The feature that stands out on this target is a phenylalanine in an exposed loop, with a second phenylalanine right beside it: two greasy rings in a row, edged by charged and polar residues. The target is a lipoprotein from Acidicapsa, possibly just one domain of it, and the binder is an antibody Fv with a heavy chain (HC) and a light chain (LC). Every structure and every binding outcome described here comes from computation; nothing has been measured at the bench.

Target sequence: MSGCPEMTFEGLSAEKYASLLDAAQAQGLQLTGDAGSTSYQGMDFTWNYDQASGTLTIHCAEKPFFVPCNMIEQKIRALLG

Starting binder, both chains: VH: EVQLVESGGGLVQPGGSLRLSCAASEFTANDDILSWVRQAPGKGLEWVSVINDFPKRYYADSVKGRFTISRDNSKNTLYLQMNSLRAEDTGVYYCARYNLFIFDYWGQGTLVTVSS VL: DIQMTQSPSSLSASVGDRVTITCQASQDIKKSLNWYQQKPGKAPKLLIFDTTKLMTGVPSRFSASGSGTDFTFTISSLQPEDIATYYCHQFRSRSLTFGQGTRLEIK

Numbering simply counts along each chain, so it won't match the usual antibody schemes. The two rings are target Phe65 and Phe66. In the starting model, HC Val50, Tyr58, Tyr98 and Phe103 lie against Phe66, while HC Trp47 and LC Arg94 rest on Phe65. LC Leu96 touches both. On the light-chain side, LC Lys30 and Arg92 form salt bridges with target Asp44, and Arg92 also pairs with Glu62. LC Asp50 sits over Tyr40 and Gln41. At the heavy-chain edge are target Met71 and Lys75. Each step below is compared with the baseline, meaning the best design so far.

Step 1: HC Val50→Ser

This mutation swaps a greasy side chain in CDR-H2 for a small polar one. The mutant is predicted to bind more weakly, so the baseline stays as it is. Val50 rests on target Phe66 in the baseline, whereas Ser50 has no reliably modelled position. The likely reason is that serine offers too little hydrophobic surface to replace valine against an aromatic ring.

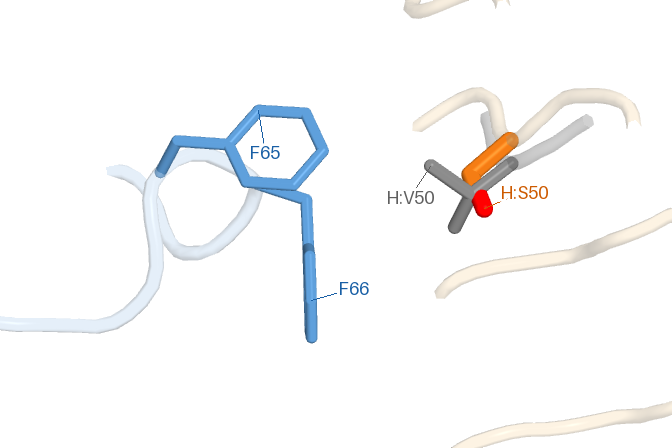
HC Val50→Ser, with the old side chain in gray, the new one in orange, and target Phe65 and Phe66 in blue. Only one of the repeated predictions is pictured each time, with dashes for its possible hydrogen bonds; the description keeps to bonds found in a majority of the models.

Step 2: HC Tyr58→Phe

Here a CDR-H2 tyrosine loses its hydroxyl and nothing else. Predicted binding is essentially unchanged, and the baseline keeps Tyr58. The tyrosine side chain hydrogen-bonds to the backbone of target Phe65 and lies against both Phe65 and Phe66. Phe58 gives up the hydrogen bond but keeps both ring contacts. That suggests the aromatic surface matters more at this position than the polar tip does.

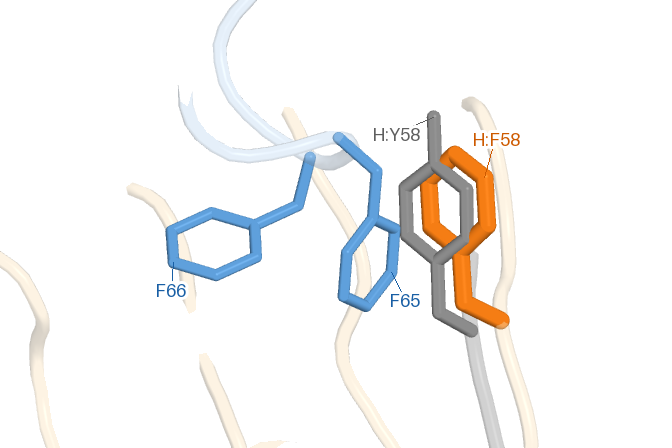
HC Tyr58→Phe beside target Phe65 and Phe66.

Step 3: LC Asp50→Tyr

In CDR-L2, a short acidic side chain becomes a large aromatic one. The change is computed to be unfavorable and is not carried forward. Asp50 touches target Tyr40 and Gln41, and its side chain hydrogen-bonds to the backbone of Gln41. The model finds no dependable placement for Tyr50, so those contacts can't be counted on. Tyrosine's bulk is a plausible culprit, since it has to fit where a much smaller residue was.

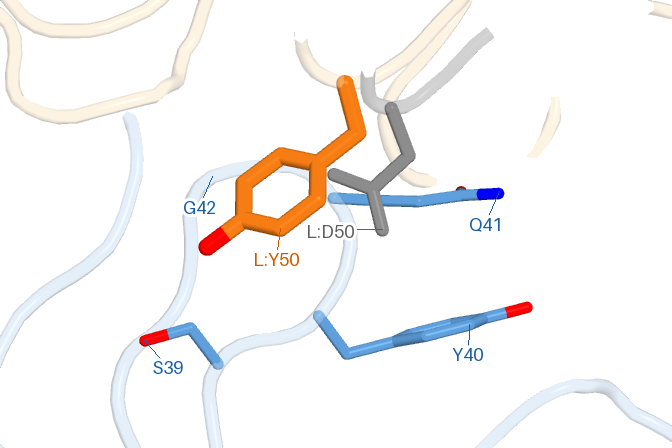
LC Asp50→Tyr with target Ser39, Tyr40, Gln41 and Gly42.

Step 4: HC Val50→Ile

This mutation returns to the position from step 1, this time adding a little hydrophobic bulk. The mutant scores level with the baseline, which therefore keeps valine. Ile50 still rests on target Phe66, as Val50 does. Nearby, HC Trp47 loses its contact with Phe65, and LC Arg92 picks up one with target Met1. Taken with the serine result, this suggests that position 50 needs a greasy side chain but isn't fussy about one extra carbon.

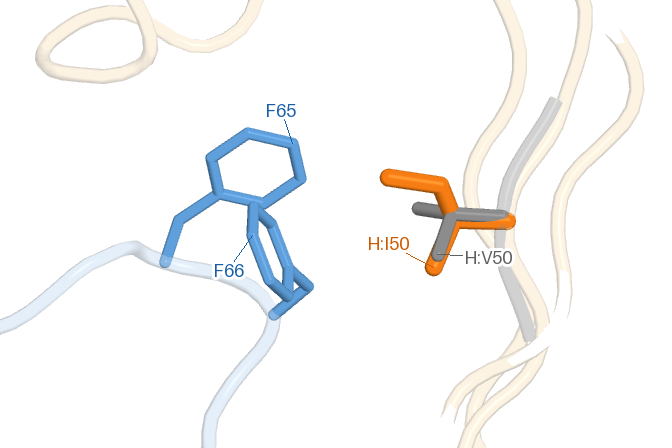
HC Val50→Ile with target Phe65 and Phe66.

Step 5: HC Asp31→His

An acidic residue in CDR-H1 is replaced by histidine. There is no meaningful shift in predicted binding, and Asp31 remains in the baseline. Asp31 only grazes target Met71, Gln74 and Lys75; His31 grazes Met71 and Gln74. HC Asn99 gains a hydrogen bond to Lys75 in the mutant model, but that doesn't translate into a better result. With contacts this light on both sides, a small effect is no surprise.

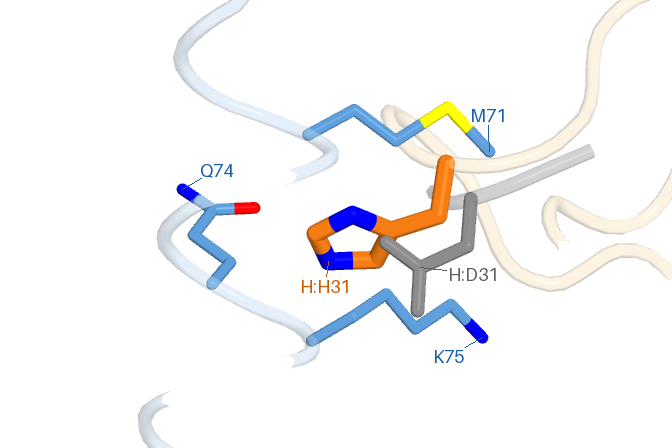
HC Asp31→His near target Met71, Gln74 and Lys75.

Step 6: HC Phe54→Asp

A large aromatic residue in CDR-H2 gives way to a small charged one. The mutant is predicted to bind more tightly, and Asp54 joins the baseline. On contacts alone this looks backwards: Phe54 lies against target Pro68 and Asn70, while Asp54 holds no lasting contact with the target. LC Asp50 also loses its packing against Gln41. The contacts don't explain the gain. They do show that the phenylalanine's contacts here are dispensable in the model.

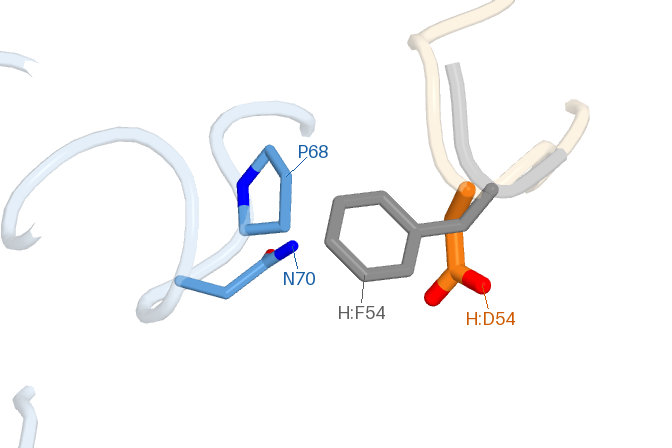
HC Phe54→Asp near target Pro68 and Asn70.

Step 7: HC Leu100→Asp

In CDR-H3, a greasy leucine becomes an aspartate. Predicted binding is improved by a large margin, and Asp100 is carried forward. In the baseline, Leu100 touches target Met43, Val67, Met71 and Lys75. Asp100 trades that spread of contacts for a salt bridge with Lys75. Around it, HC Tyr98 and Phe101 both gain contact with Met71, and Phe101 also reaches Ile72, while HC Asn52 lets go of Pro68. The likeliest reason is simple charge matching: an acid now faces the target's lysine.

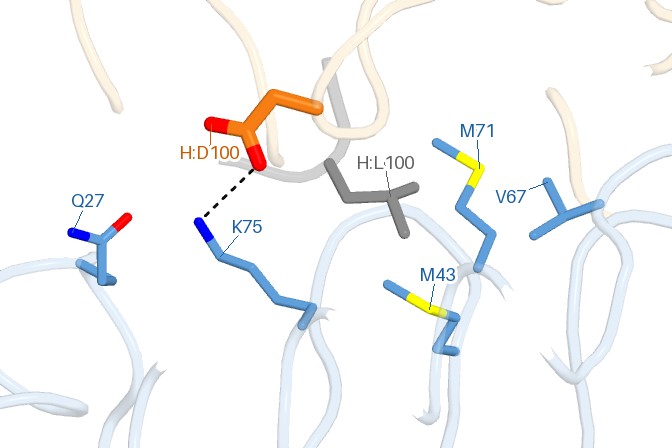
HC Leu100→Asp with target Gln27, Met43, Val67, Met71 and Lys75.

Step 8: LC Lys30→Arg

One positive side chain in CDR-L1 replaces another. The two designs are predicted to bind about equally well, so Lys30 stays. Lys30 forms a salt bridge with target Asp44; Arg30 keeps that one and adds a second with Glu62. The extra pairing brings no visible benefit. What the two residues share is positive charge, and that may be all this position asks for.

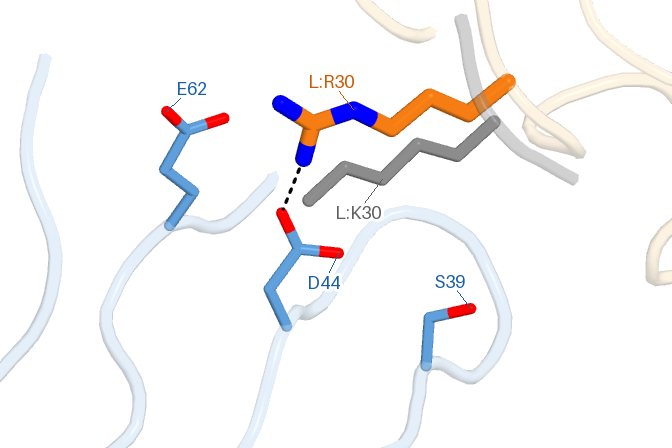
LC Lys30→Arg with target Ser39, Asp44 and Glu62.

Step 9: LC Ser93→Gly + LC Leu96→Thr

Two mutations in CDR-L3 are made together, one removing a side chain and the other swapping a greasy residue for a smaller, more polar one. The pair scores above the baseline, and both are carried forward. Ser93 only skims target Phe65, while Gly93 forms a backbone-to-backbone hydrogen bond with it. Leu96 touches Phe65 and Phe66; Thr96 keeps only Phe65. Elsewhere, LC Asn34 gains a hydrogen bond to Gln41, and HC Ile33 moves its contact from Phe66 to Pro68. The new backbone bond may help, but nothing here separates the two mutations, so the credit belongs to the pair.

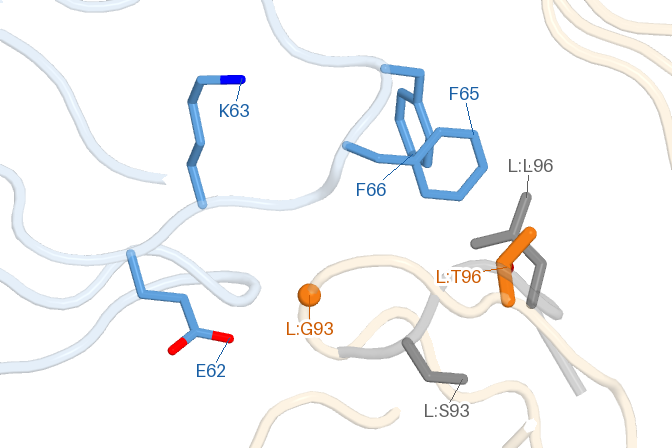
LC Ser93→Gly and LC Leu96→Thr with target Glu62, Lys63, Phe65 and Phe66.

Step 10: HC Ile102→Val

This trims a CDR-H3 side chain by one carbon. Predicted binding holds steady, and the baseline keeps Ile102. Both isoleucine and valine make only passing contact with target Gln41. The two are also close in size and equally greasy, so there is little for the target to notice.

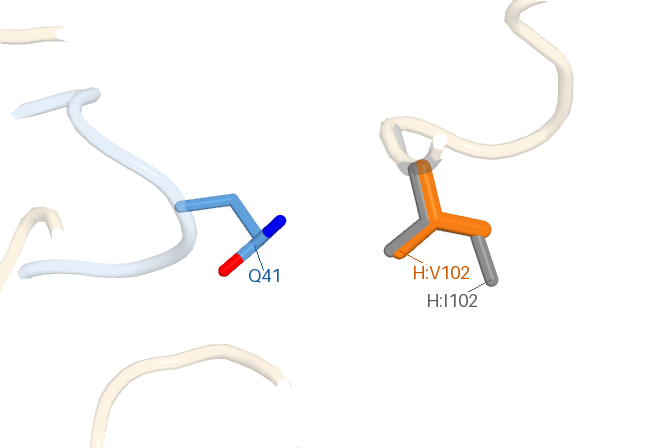
HC Ile102→Val near target Gln41.

Step 11: HC Tyr58→Met + LC Gly93→Tyr

One mutation replaces the CDR-H2 tyrosine with a flexible, non-aromatic side chain; the other puts a bulky ring where step 9 placed glycine. Together they are predicted to bind more weakly, and neither is kept. Met58 still touches target Phe65 and Phe66 but loses the side-chain hydrogen bond to the Phe65 backbone. Tyr93 keeps the backbone-to-backbone bond with Phe65 and adds contact with Glu62, and LC Ser32 gains a hydrogen bond to the Gly42 backbone. Step 2 lost the same Tyr58 hydrogen bond at no clear cost, so that loss alone is a weak explanation. Which mutation does the harm remains open.

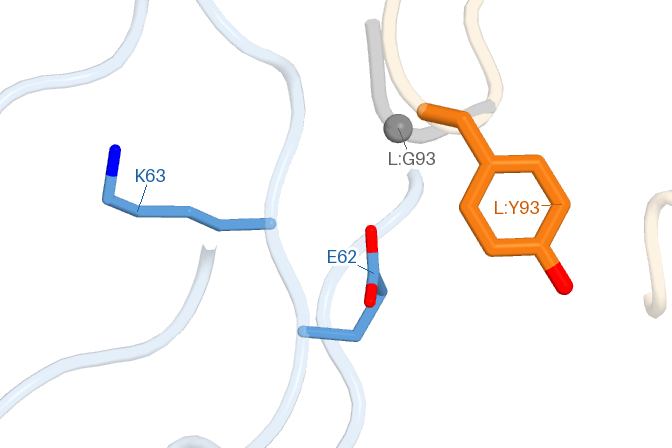
The LC Gly93→Tyr half of the pair, with target Glu62 and Lys63.

Step 12: LC Arg92→Tyr

A positively charged CDR-L3 residue becomes a neutral aromatic one. The mutant scores neither above nor below the baseline in any meaningful way, and Arg92 stays. Arg92 forms a salt bridge with target Asp44; Tyr92 gives that up and lies against Glu62 instead. HC Ile33 also loses its contact with Pro68. One possible reading is that the new contact makes up for the lost charge pairing, with LC Lys30 still available to Asp44.

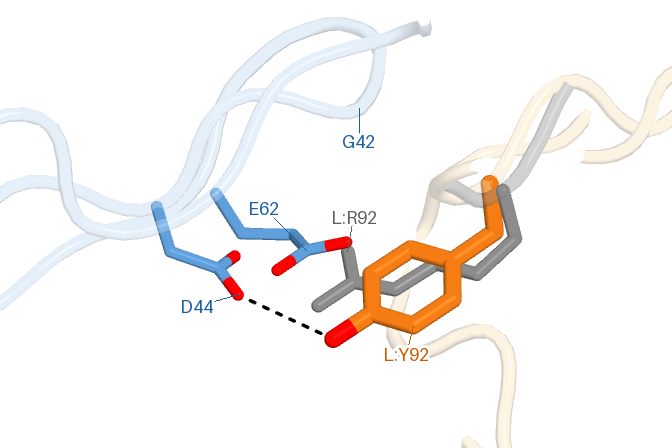
LC Arg92→Tyr with target Gly42, Asp44 and Glu62.

Step 13: HC Asp53→Val

In CDR-H2, an acidic side chain is exchanged for a greasy one. Predicted binding is unchanged within the noise, and Asp53 remains. Asp53 hydrogen-bonds to target Asn70, while Val53 has no stable contact with the target. HC Ile33 swings from Pro68 back to Phe66. The hydrogen bond to Asn70 therefore seems to contribute little in the model.

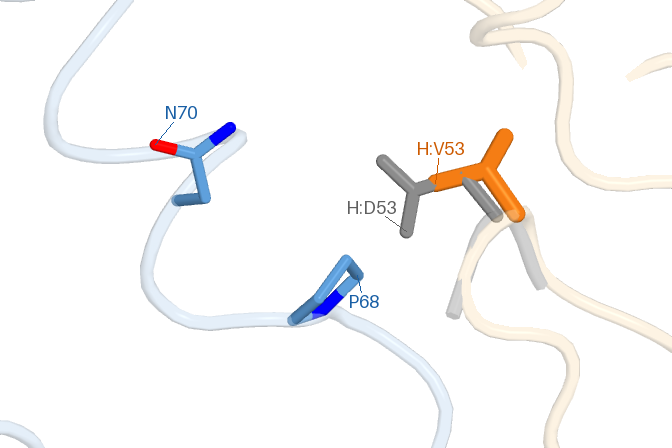
HC Asp53→Val near target Pro68 and Asn70.

Step 14: HC Tyr98→Phe

This CDR-H3 mutation removes a hydroxyl and leaves the ring in place. The result is a tie with the baseline, which keeps Tyr98. Both versions lie against target Phe66, Val67 and Met71. A few neighbors rearrange: HC Ile33 again trades Pro68 for Phe66, LC Phe91 swaps Gly42 for Pro64, LC Phe49 loses Gln41, and LC Ser32 gains a hydrogen bond to the Gly42 backbone. Since the ring keeps all its contacts, the hydroxyl appears to be optional.

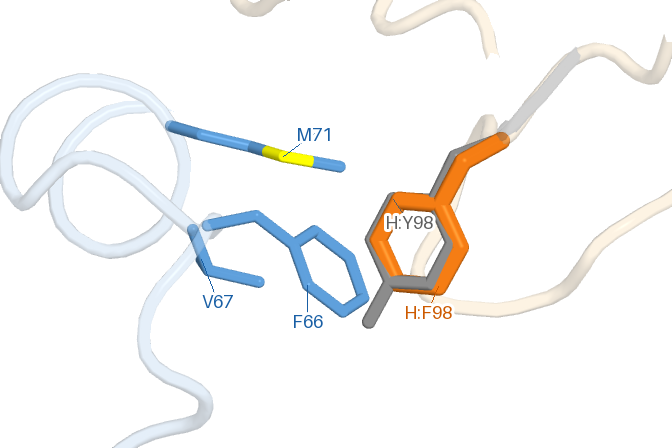
HC Tyr98→Phe with target Phe66, Val67 and Met71.

Step 15: HC Asp100→Leu

This reverses the step 7 mutation in a binder that now also carries the step 9 pair. It is computed to be unfavorable, and Asp100 stays. Leu100 gains contact with target Val67, Met71, Ile72 and Lys75 but gives up the salt bridge with Lys75. HC Asp53 loses its hydrogen bond to Asn70 as well, and HC Phe101 its contact with Val67. As in step 7, the charge pairing looks worth more than the extra greasy contact.

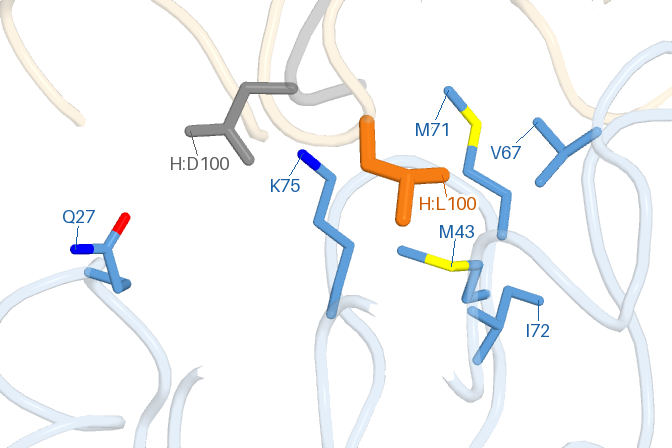
HC Asp100→Leu with target Gln27, Met43, Val67, Met71, Ile72 and Lys75.

Step 16: LC Ser32→Ala

A small polar residue in CDR-L1 loses its hydroxyl. Predicted binding does not move appreciably, and the baseline keeps serine. In the current model Ser32 merely brushes target Gly42, and Ala32 does the same. The starting model did show a hydrogen bond from Ser32 to the Gly42 backbone, but it is absent from this baseline, so alanine has little to lose.

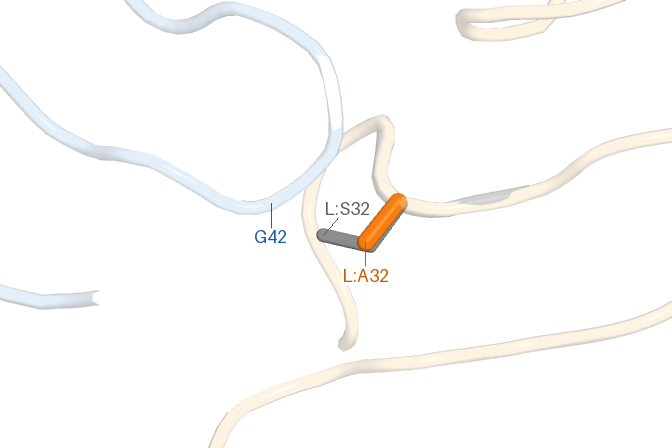
LC Ser32→Ala near target Gly42.

Step 17: LC Ser32→Ile + LC Arg92→His

A bulkier greasy residue goes into CDR-L1 while the CDR-L3 arginine becomes histidine. Predicted binding is sharply reduced, and neither mutation is kept. Ile32 now presses on target Gly42, while His92 loses the salt bridge with Asp44 and only skims Glu62. LC Asn34 loses its hydrogen bond to Gln41, and HC Asp53 loses its own to Asn70. LC Lys30 does gain a salt bridge with Glu62. Arg92→Tyr also gives up the Asp44 pairing without penalty, so that loss alone is an unlikely cause. Isoleucine's added bulk is a suspect, but the pair isn't split, so blame can't be assigned.

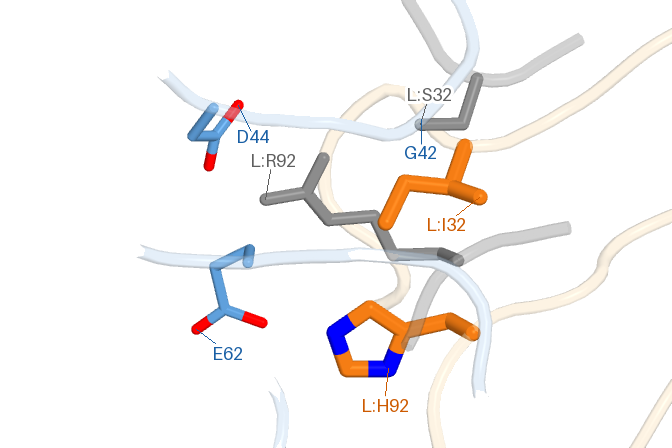
LC Ser32→Ile and LC Arg92→His with target Gly42, Asp44 and Glu62.

Where this ends up

The best design overall is the one from step 9. It carries HC Phe54→Asp, HC Leu100→Asp, LC Ser93→Gly and LC Leu96→Thr, and it is predicted to bind far more tightly than the starting binder.

Final binder, both chains: VH: EVQLVESGGGLVQPGGSLRLSCAASEFTANDDILSWVRQAPGKGLEWVSVINDDPKRYYADSVKGRFTISRDNSKNTLYLQMNSLRAEDTGVYYCARYNDFIFDYWGQGTLVTVSS VL: DIQMTQSPSSLSASVGDRVTITCQASQDIKKSLNWYQQKPGKAPKLLIFDTTKLMTGVPSRFSASGSGTDFTFTISSLQPEDIATYYCHQFRGRSTTFGQGTRLEIK

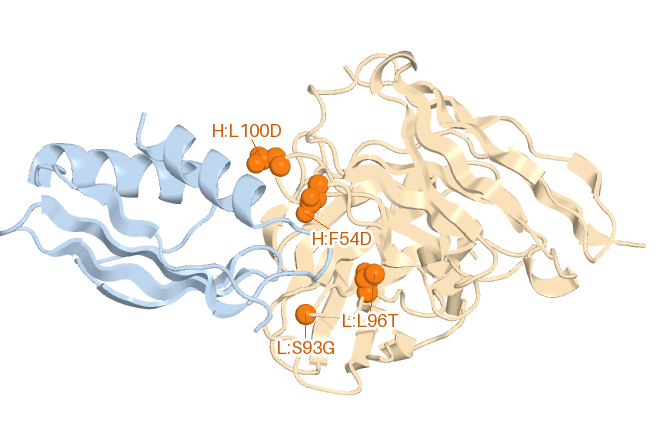
The whole final complex, with the target in pale blue, the binder in pale orange, and the side chains that differ from the start as orange spheres.

What this target wants from a binder

The predictions favor greasy and aromatic side chains over the Phe65–Phe66 pair. HC position 50 wants valine or isoleucine, not serine. HC 58 and 98 accept either tyrosine or phenylalanine; methionine at 58 is doubtful, having been tried only alongside another mutation. HC Trp47 and Phe103 also touch this pair, and HC Phe101 spans Gln41 to Lys75, but none of the three is tested here.

The clearest lesson is at HC 100, where aspartate facing target Lys75 beats leucine in both directions. More greasy contact is not automatically better. HC 54 supports the same caution, since aspartate does better there than phenylalanine, though for reasons the contacts don't reveal.

On the light chain, keep Asp50, which holds the Gln41 backbone, and avoid tyrosine there. Position 30 suits a positive charge facing Asp44, with lysine and arginine equivalent. Position 92 tolerates arginine or tyrosine. Serine and alanine are both fine at 32. Isoleucine at 32 together with histidine at 92 is best avoided, though which one hurts is unknown. Glycine at 93 with threonine at 96 is favored as a pair, and tyrosine at 93 is suspect but not proven harmful.

HC positions 31, 53 and 102 look forgiving to the single changes tried, so they are reasonable places to adjust other properties at little predicted cost.